Engineer: The target is a bacterial NIPSNAP domain-containing protein: MIIFQRTASIAPGKAGPALAFAHEIAKTFKAMTSLDLTVMMPVGGNPNRVAWRASYKDLAQMDEMTMKMMSDKNYMSQVASAADLFIPGSVNDEIWRTV

The starting antibody Fv, numbered sequentially along each chain, is: VH: QVQLVQSGAEVKKPGASVKVSCKAFGYEFFIFAVHWVRQAPGQGLEWVGWIRTVSGKTNYAQKFQGRVTMTRDTSISTAYMELSRLRSDDTAVYYCARVRFFGFGLDIWGQGTMVTVSS VL: DIQMTQSPSSVSASVGDRVTIACRASESIGARLNWYQQRPGKAPQLLIYAAAFLQSGVPSRFSGSGSGTDFTLTINSLQPEDFATYYCQQFEDFRFTFGGGTKLEIK

Co-folded model of the target and the binder:
Amino acid sequence: MIIFQRTASIAPGKAGPALAFAHEIAKTFKAMTSLDLTVMMPVGGNPNRVAWRASYKDLAQMDEMTMKMMSDKNYMSQVASAADLFIPGSVNDEIWRTV
Amino acid sequence: QVQLVQSGAEVKKPGASVKVSCKAFGYEFFIFAVHWVRQAPGQGLEWVGWIRTVSGKTNYAQKFQGRVTMTRDTSISTAYMELSRLRSDDTAVYYCARVRFFGFGLDIWGQGTMVTVSS
Amino acid sequence: DIQMTQSPSSVSASVGDRVTIACRASESIGARLNWYQQRPGKAPQLLIYAAAFLQSGVPSRFSGSGSGTDFTLTINSLQPEDFATYYCQQFEDFRFTFGGGTKLEIK
Repeated sequence: MIIFQRTASIAPGKAGPALAFAHEIAKTFKAMTSLDLTVMMPVGGNPNRVAWRASYKDLAQMDEMTMKMMSDKNYMSQVASAADLFIPGSVNDEIWRTV
Repeated sequence: QVQLVQSGAEVKKPGASVKVSCKAFGYEFFIFAVHWVRQAPGQGLEWVGWIRTVSGKTNYAQKFQGRVTMTRDTSISTAYMELSRLRSDDTAVYYCARVRFFGFGLDIWGQGTMVTVSS
Repeated sequence: DIQMTQSPSSVSASVGDRVTIACRASESIGARLNWYQQRPGKAPQLLIYAAAFLQSGVPSRFSGSGSGTDFTLTINSLQPEDFATYYCQQFEDFRFTFGGGTKLEIK
């Protein structure tokens, strides 16, 4: 199983809009892929973060779903409209394989 | 740490072929795509194509369709670009680069391989 | 394919200046635009992806803006290492096209 996680630091005063955007992305992801994208907030550590998590059966599925999302004009428009919601350079992606 | 290391400079005659290698270090090669970009002396950047390392699927710029073949060997984390029927205007530095994961940009680039085509 | 036009083709500036570089697409690309820096004799480096997202490790003096057809790269308070050539690049349908480049030179 392949696990993808993206985290981003929320800009000052943007918590509400950032969380709304995170949920809109999860809706778009579900509509496009039929897979779940889980939106998460930290329990500890820096409190001004949001994360998205998805699980794929293998790297080939992740690759295909990524290409599908990135080709969608609605998704790309949602992403572009959200640039000011997050601290510049704060997007961090991690990919894990279950063993 | 994370890097792409390309094969050395090549000098070729018109009509020949060249095969450039691009070896990946420090990351999971098969979970990324590799792009090839060239730059003629004193000129800008020109996209040649990409290969999806998991599937081996390719996409080539129209200009290179029929002359370029991109392959990869996941067992040694290496991507290849072969350009055939070389012309003098193929003289350029050829870069490999990986796409940022779930990203939209080329975040790691090789050092470049000079290919000179002269008669 | 989509044509990318950069302006100006070159610009002279001093350390500490603010510089804005423009990039225009021949048709709407949404936010499918990246910015790269290339120092002389070096490979390009990614600065901005998806029009406005700063790549990790890139100084905050760099910023991108725009959507549709008109995009800008802004460099606040130029540093000596910023004198380089800058390229925009679109990725509509994962078919890439680079702009012609903007050379930033020391005044």

Analyst: Every structure and binding effect here is computed rather than measured.

Engineer: The first mutant is VH F101->N/F104->M, in CDR-H3. VH F101 rests on target F4, M62 and I95, and VH F104 on target M70 and M76. What happens?

Analyst: The pair is predicted to strengthen binding, and this mutant becomes the reference. VH N101 only grazes target R6, D93 and I95, while VH M104 keeps both methionine contacts. A flexible chain may fit those methionines better, but neither edit can be credited alone.

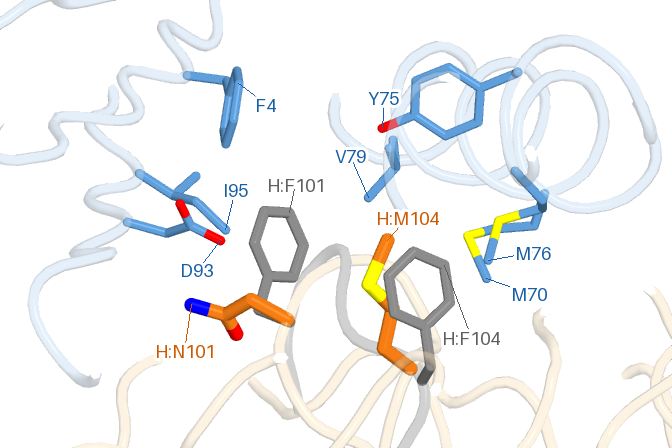
VH F101->N/F104->M near target F4, M70, M76 and I95, with old side chains gray, new ones orange and target residues blue. Dashes in these pictures mark polar contacts in a single prediction; the text goes by what most predictions agree on, which may be fewer bonds.

Engineer: In CDR-H2, VH R52 forms a salt bridge with target D63 and lies against M67. What about VH R52->S?

Analyst: It is a far poorer predicted binder, with no reliable model of the complex. Serine probably lacks both the charge and the reach to engage that helix.

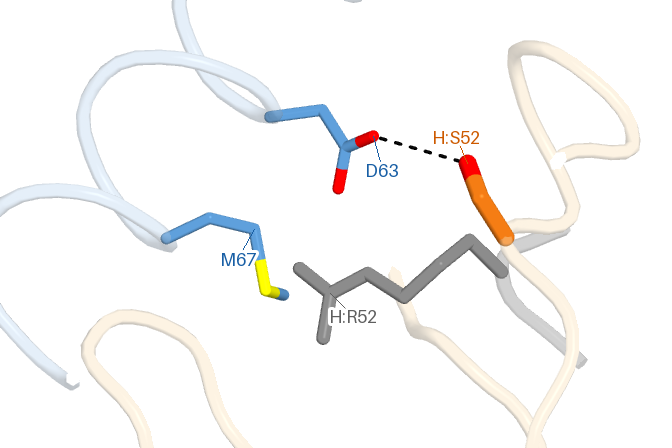
VH R52->S beside target D63 and M67.

Engineer: VL F53, in CDR-L2, covers target V79 and A83. How does VL F53->I fare?

Analyst: It is expected to reduce affinity. Isoleucine touches the same residues, though VL A31 loses target A80. A branched chain may cover this helix less well than a flat ring.

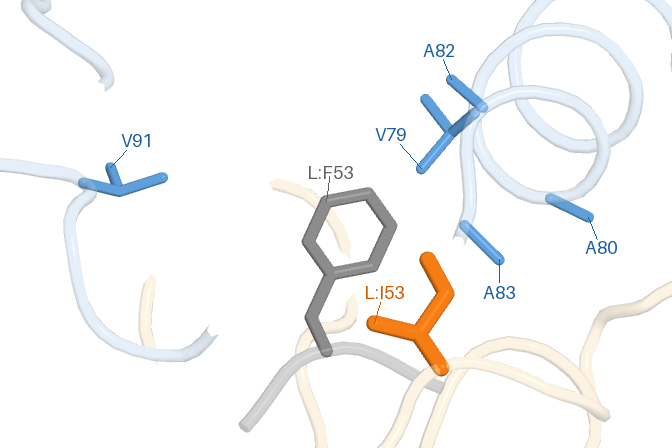
VL F53->I near target V79, A80 and A83.

Engineer: VH F102->G removes a ring that meets target F4 and T66. Does that matter?

Analyst: Predicted binding is about the same, so the reference stays. Glycine makes a backbone hydrogen bond to target R6, which needs no side chain. The ring seems to add little overall.

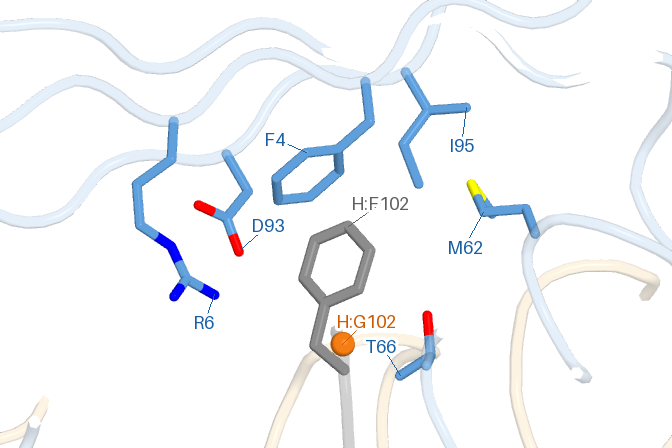
VH F102->G near target F4, R6 and T66.

Engineer: VH V54 sits against target L59 and A60. What does VH V54->M do?

Analyst: It is predicted to weaken binding sharply. No trustworthy placement emerges, so the new contacts are unknown, but this spot may be too tight for a longer chain.

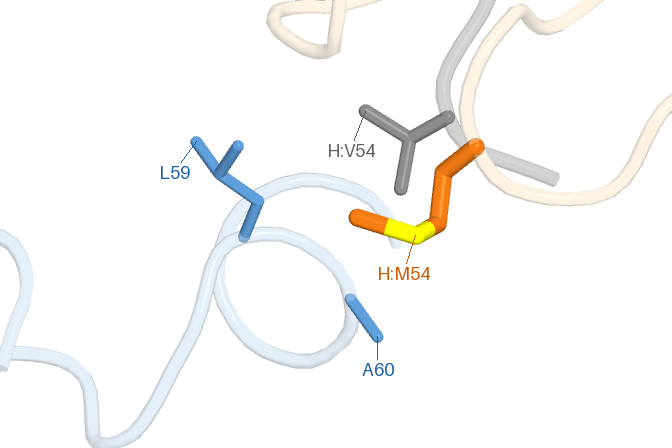
VH V54->M beside target L59 and A60.

Engineer: In CDR-L3, VL F91 contacts target M70 and M76. And with VL F91->S?

Analyst: Expected affinity drops. Serine holds no lasting contact, and VH M104 loses target M76. Despite contacts gained elsewhere, a small polar group likely leaves these methionines poorly covered.

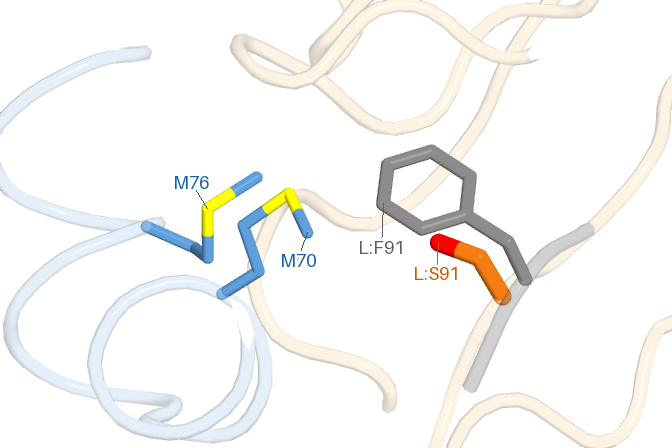
VL F91->S beside target M70 and M76.

Engineer: VL Q55 just brushes G89 in a target loop. What comes of VL Q55->E?

Analyst: A poorer predicted binder. Glutamate brushes the same glycine, while VH F102 trades target F4 for M69. The contacts offer no clear explanation.

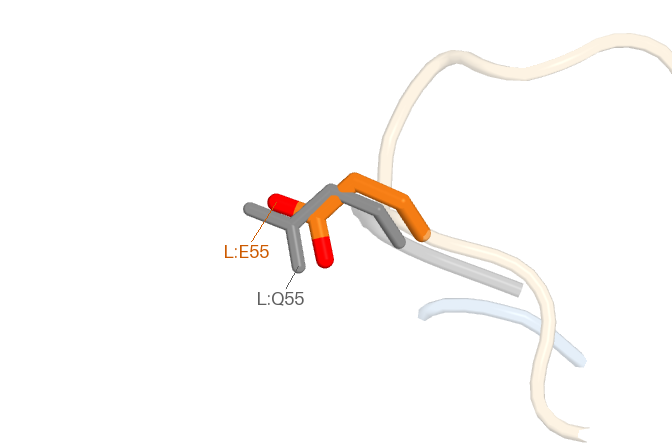
VL Q55->E, with no target residue close enough to draw.

Engineer: VH M104 lies against target M70 and M76. How about VH M104->V?

Analyst: That is predicted to weaken binding. Valine only skims target M70 and misses M76. Phenylalanine and methionine reach both, which suggests this position needs length as well as hydrophobicity.

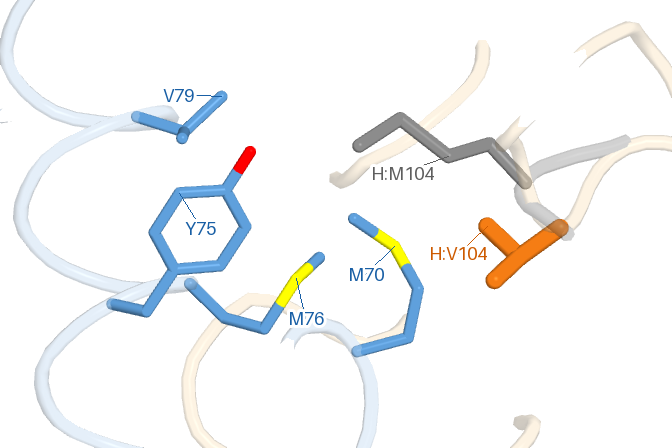
VH M104->V near target M70, Y75, M76 and V79.

Engineer: Take VL F53->W/F94->L. VL F53 touches target V79 and A83, and VL F94, in CDR-L3, touches target M67, M70 and S71. What is the result?

Analyst: Expected affinity is essentially unchanged, and the pair is not carried forward. Tryptophan adds target A82, F86 and V91, plus a hydrogen bond to the V79 backbone. Leucine keeps the methionines but loses target S71, and VL R32 loses its hydrogen bond to target M70. Gains and losses may cancel.

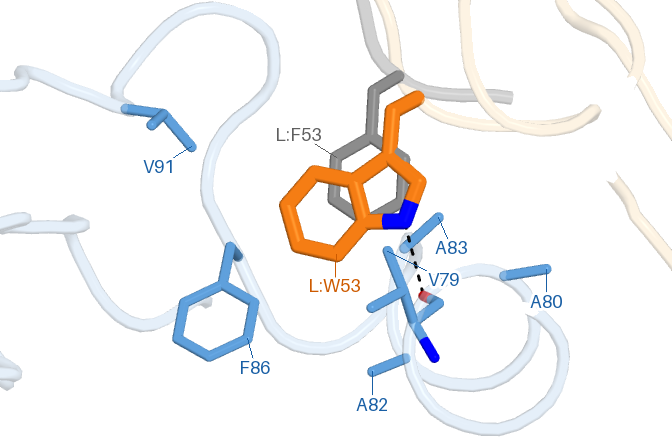
VL F53->W, from the double mutant, near target V79, A82, A83, F86 and V91.

Engineer: VL A31, in CDR-L1, meets target A80. What follows from VL A31->W?

Analyst: It is expected to reduce affinity greatly, and the complex cannot be modelled with confidence. Tryptophan probably finds no room where a methyl group faces the helix.

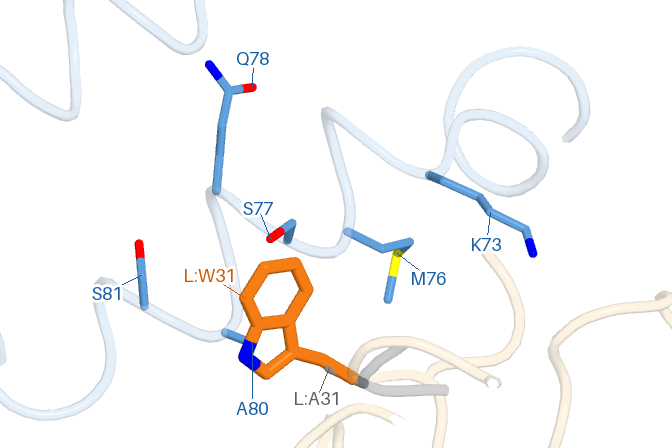
VL A31->W, laid onto the reference's pose, near target M76, S77, A80 and S81.

Engineer: And VL F53->W alone, replacing the ring on target V79 and A83?

Analyst: It is a better predicted binder and becomes the reference. The indole again hydrogen-bonds to the target V79 backbone and spreads over V79, A82, A83, F86 and V91. Its broad face and NH donor likely suit this hydrophobic patch. The comparison also suggests that VL F94->L offsets this benefit in the double mutant.

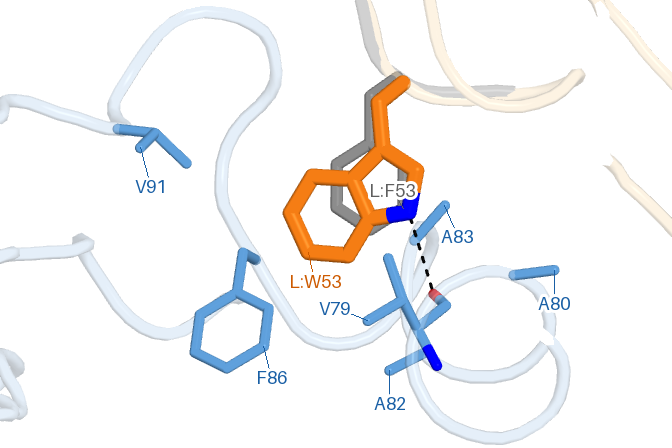
VL F53->W alone, near target V79, A82, A83, F86 and V91.

Engineer: VL F96, in CDR-L3, has no stable contact with the target. What does VL F96->W change?

Analyst: It is predicted to weaken binding. Tryptophan makes no stable contact either, while VH F102 loses target R6 and VH N101 gains a hydrogen bond to target D93. The added bulk might nudge CDR-H3, but the cause is uncertain.

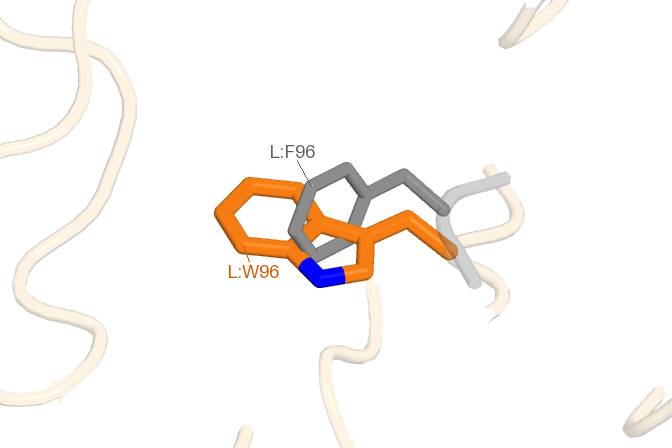
VL F96->W, with no target residue within drawing range.

Engineer: VH F102 now leans on target F4 and R6. How does VH F102->H compare?

Analyst: Predicted binding holds roughly level, and the reference keeps phenylalanine. Histidine touches target T66 instead, and VH R100 gains a salt bridge with target D93. Together with the glycine mutant, this points to a tolerant position.

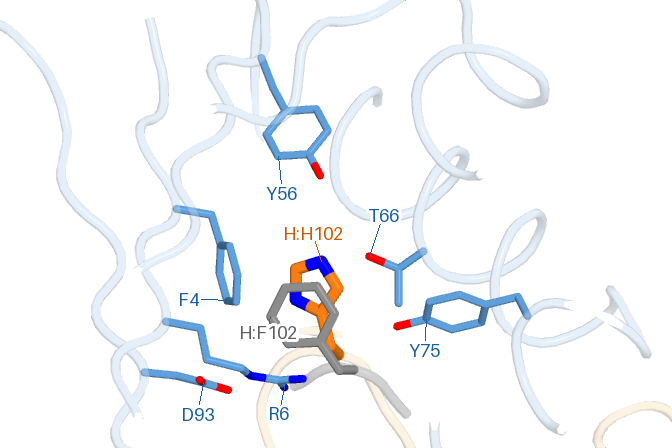
VH F102->H near target F4, R6, T66 and D93.

Engineer: VH W50, in CDR-H2, rests on target M67. What about VH W50->M?

Analyst: It is a poorer predicted binder. Methionine keeps no steady hold on the target, and VH F32 loses target T66. The rigid ring may help support neighboring loops.

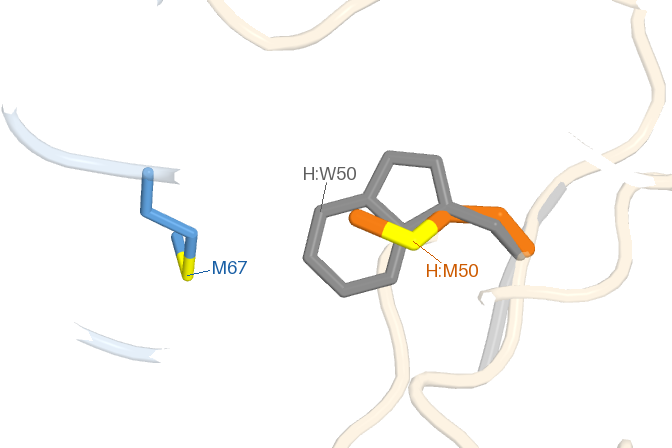
VH W50->M beside target M67.

Engineer: VL R32, in CDR-L1, hydrogen-bonds to the backbone of target M70 and S71 and touches M76. What does VL R32->Y do?

Analyst: It is expected to enhance affinity and joins the reference. Tyrosine keeps the hydrogen bond to target M70, drops the one to S71, and lies against both M70 and M76. Elsewhere, VL L54 gains target G89, while VH W50 loses target M67 and VH F102 loses target R6. A ring with a hydroxyl plausibly suits the methionines better than a charged chain.

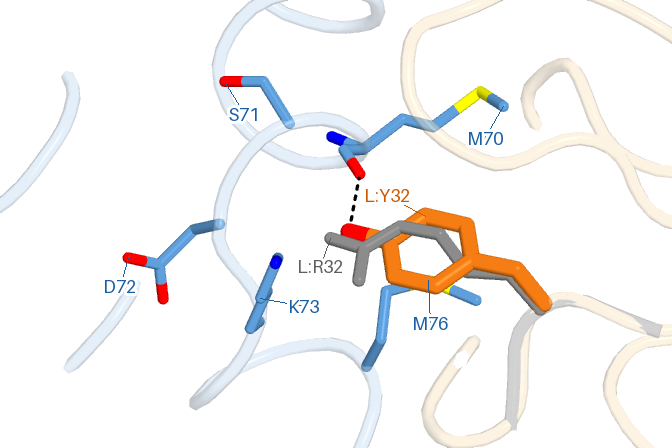
VL R32->Y near target M70, S71, K73 and M76.

Engineer: Which design is best overall?

Analyst: The one carrying VH F101->N/F104->M and VL R32->Y/F53->W, a far better predicted binder than the start: VH: QVQLVQSGAEVKKPGASVKVSCKAFGYEFFIFAVHWVRQAPGQGLEWVGWIRTVSGKTNYAQKFQGRVTMTRDTSISTAYMELSRLRSDDTAVYYCARVRNFGMGLDIWGQGTMVTVSS VL: DIQMTQSPSSVSASVGDRVTIACRASESIGAYLNWYQQRPGKAPQLLIYAAAWLQSGVPSRFSGSGSGTDFTLTINSLQPEDFATYYCQQFEDFRFTFGGGTKLEIK

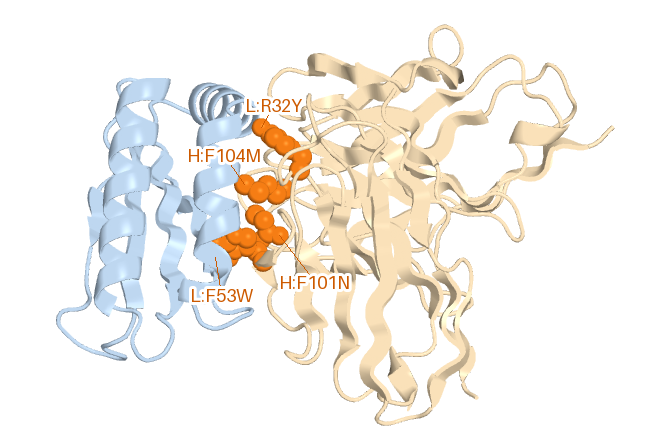
The final complex, with the target pale blue, the binder pale orange and the changed side chains as orange spheres.

Engineer: So what does this target want from a binder?

Analyst: The predictions favor hydrophobic cover for its helices. Around target M67, M70 and M76, that means rings at VL 91 and VL 94, tyrosine at VL 32, and a long nonpolar chain at VH 104. The patch around target V79 favors tryptophan at VL 53, which, like that tyrosine, combines packing with a hydrogen bond to the backbone. Target D63 calls for VH R52, with VH W50 retained nearby. VL E92 also pairs with target K73, though no mutant tests it.

VH 102 tolerates glycine or histidine. The predictions argue against shrinking VL 91 or VH 104, adding bulk at VH 54, VL 31 or VL 96, and placing glutamate at VL 55.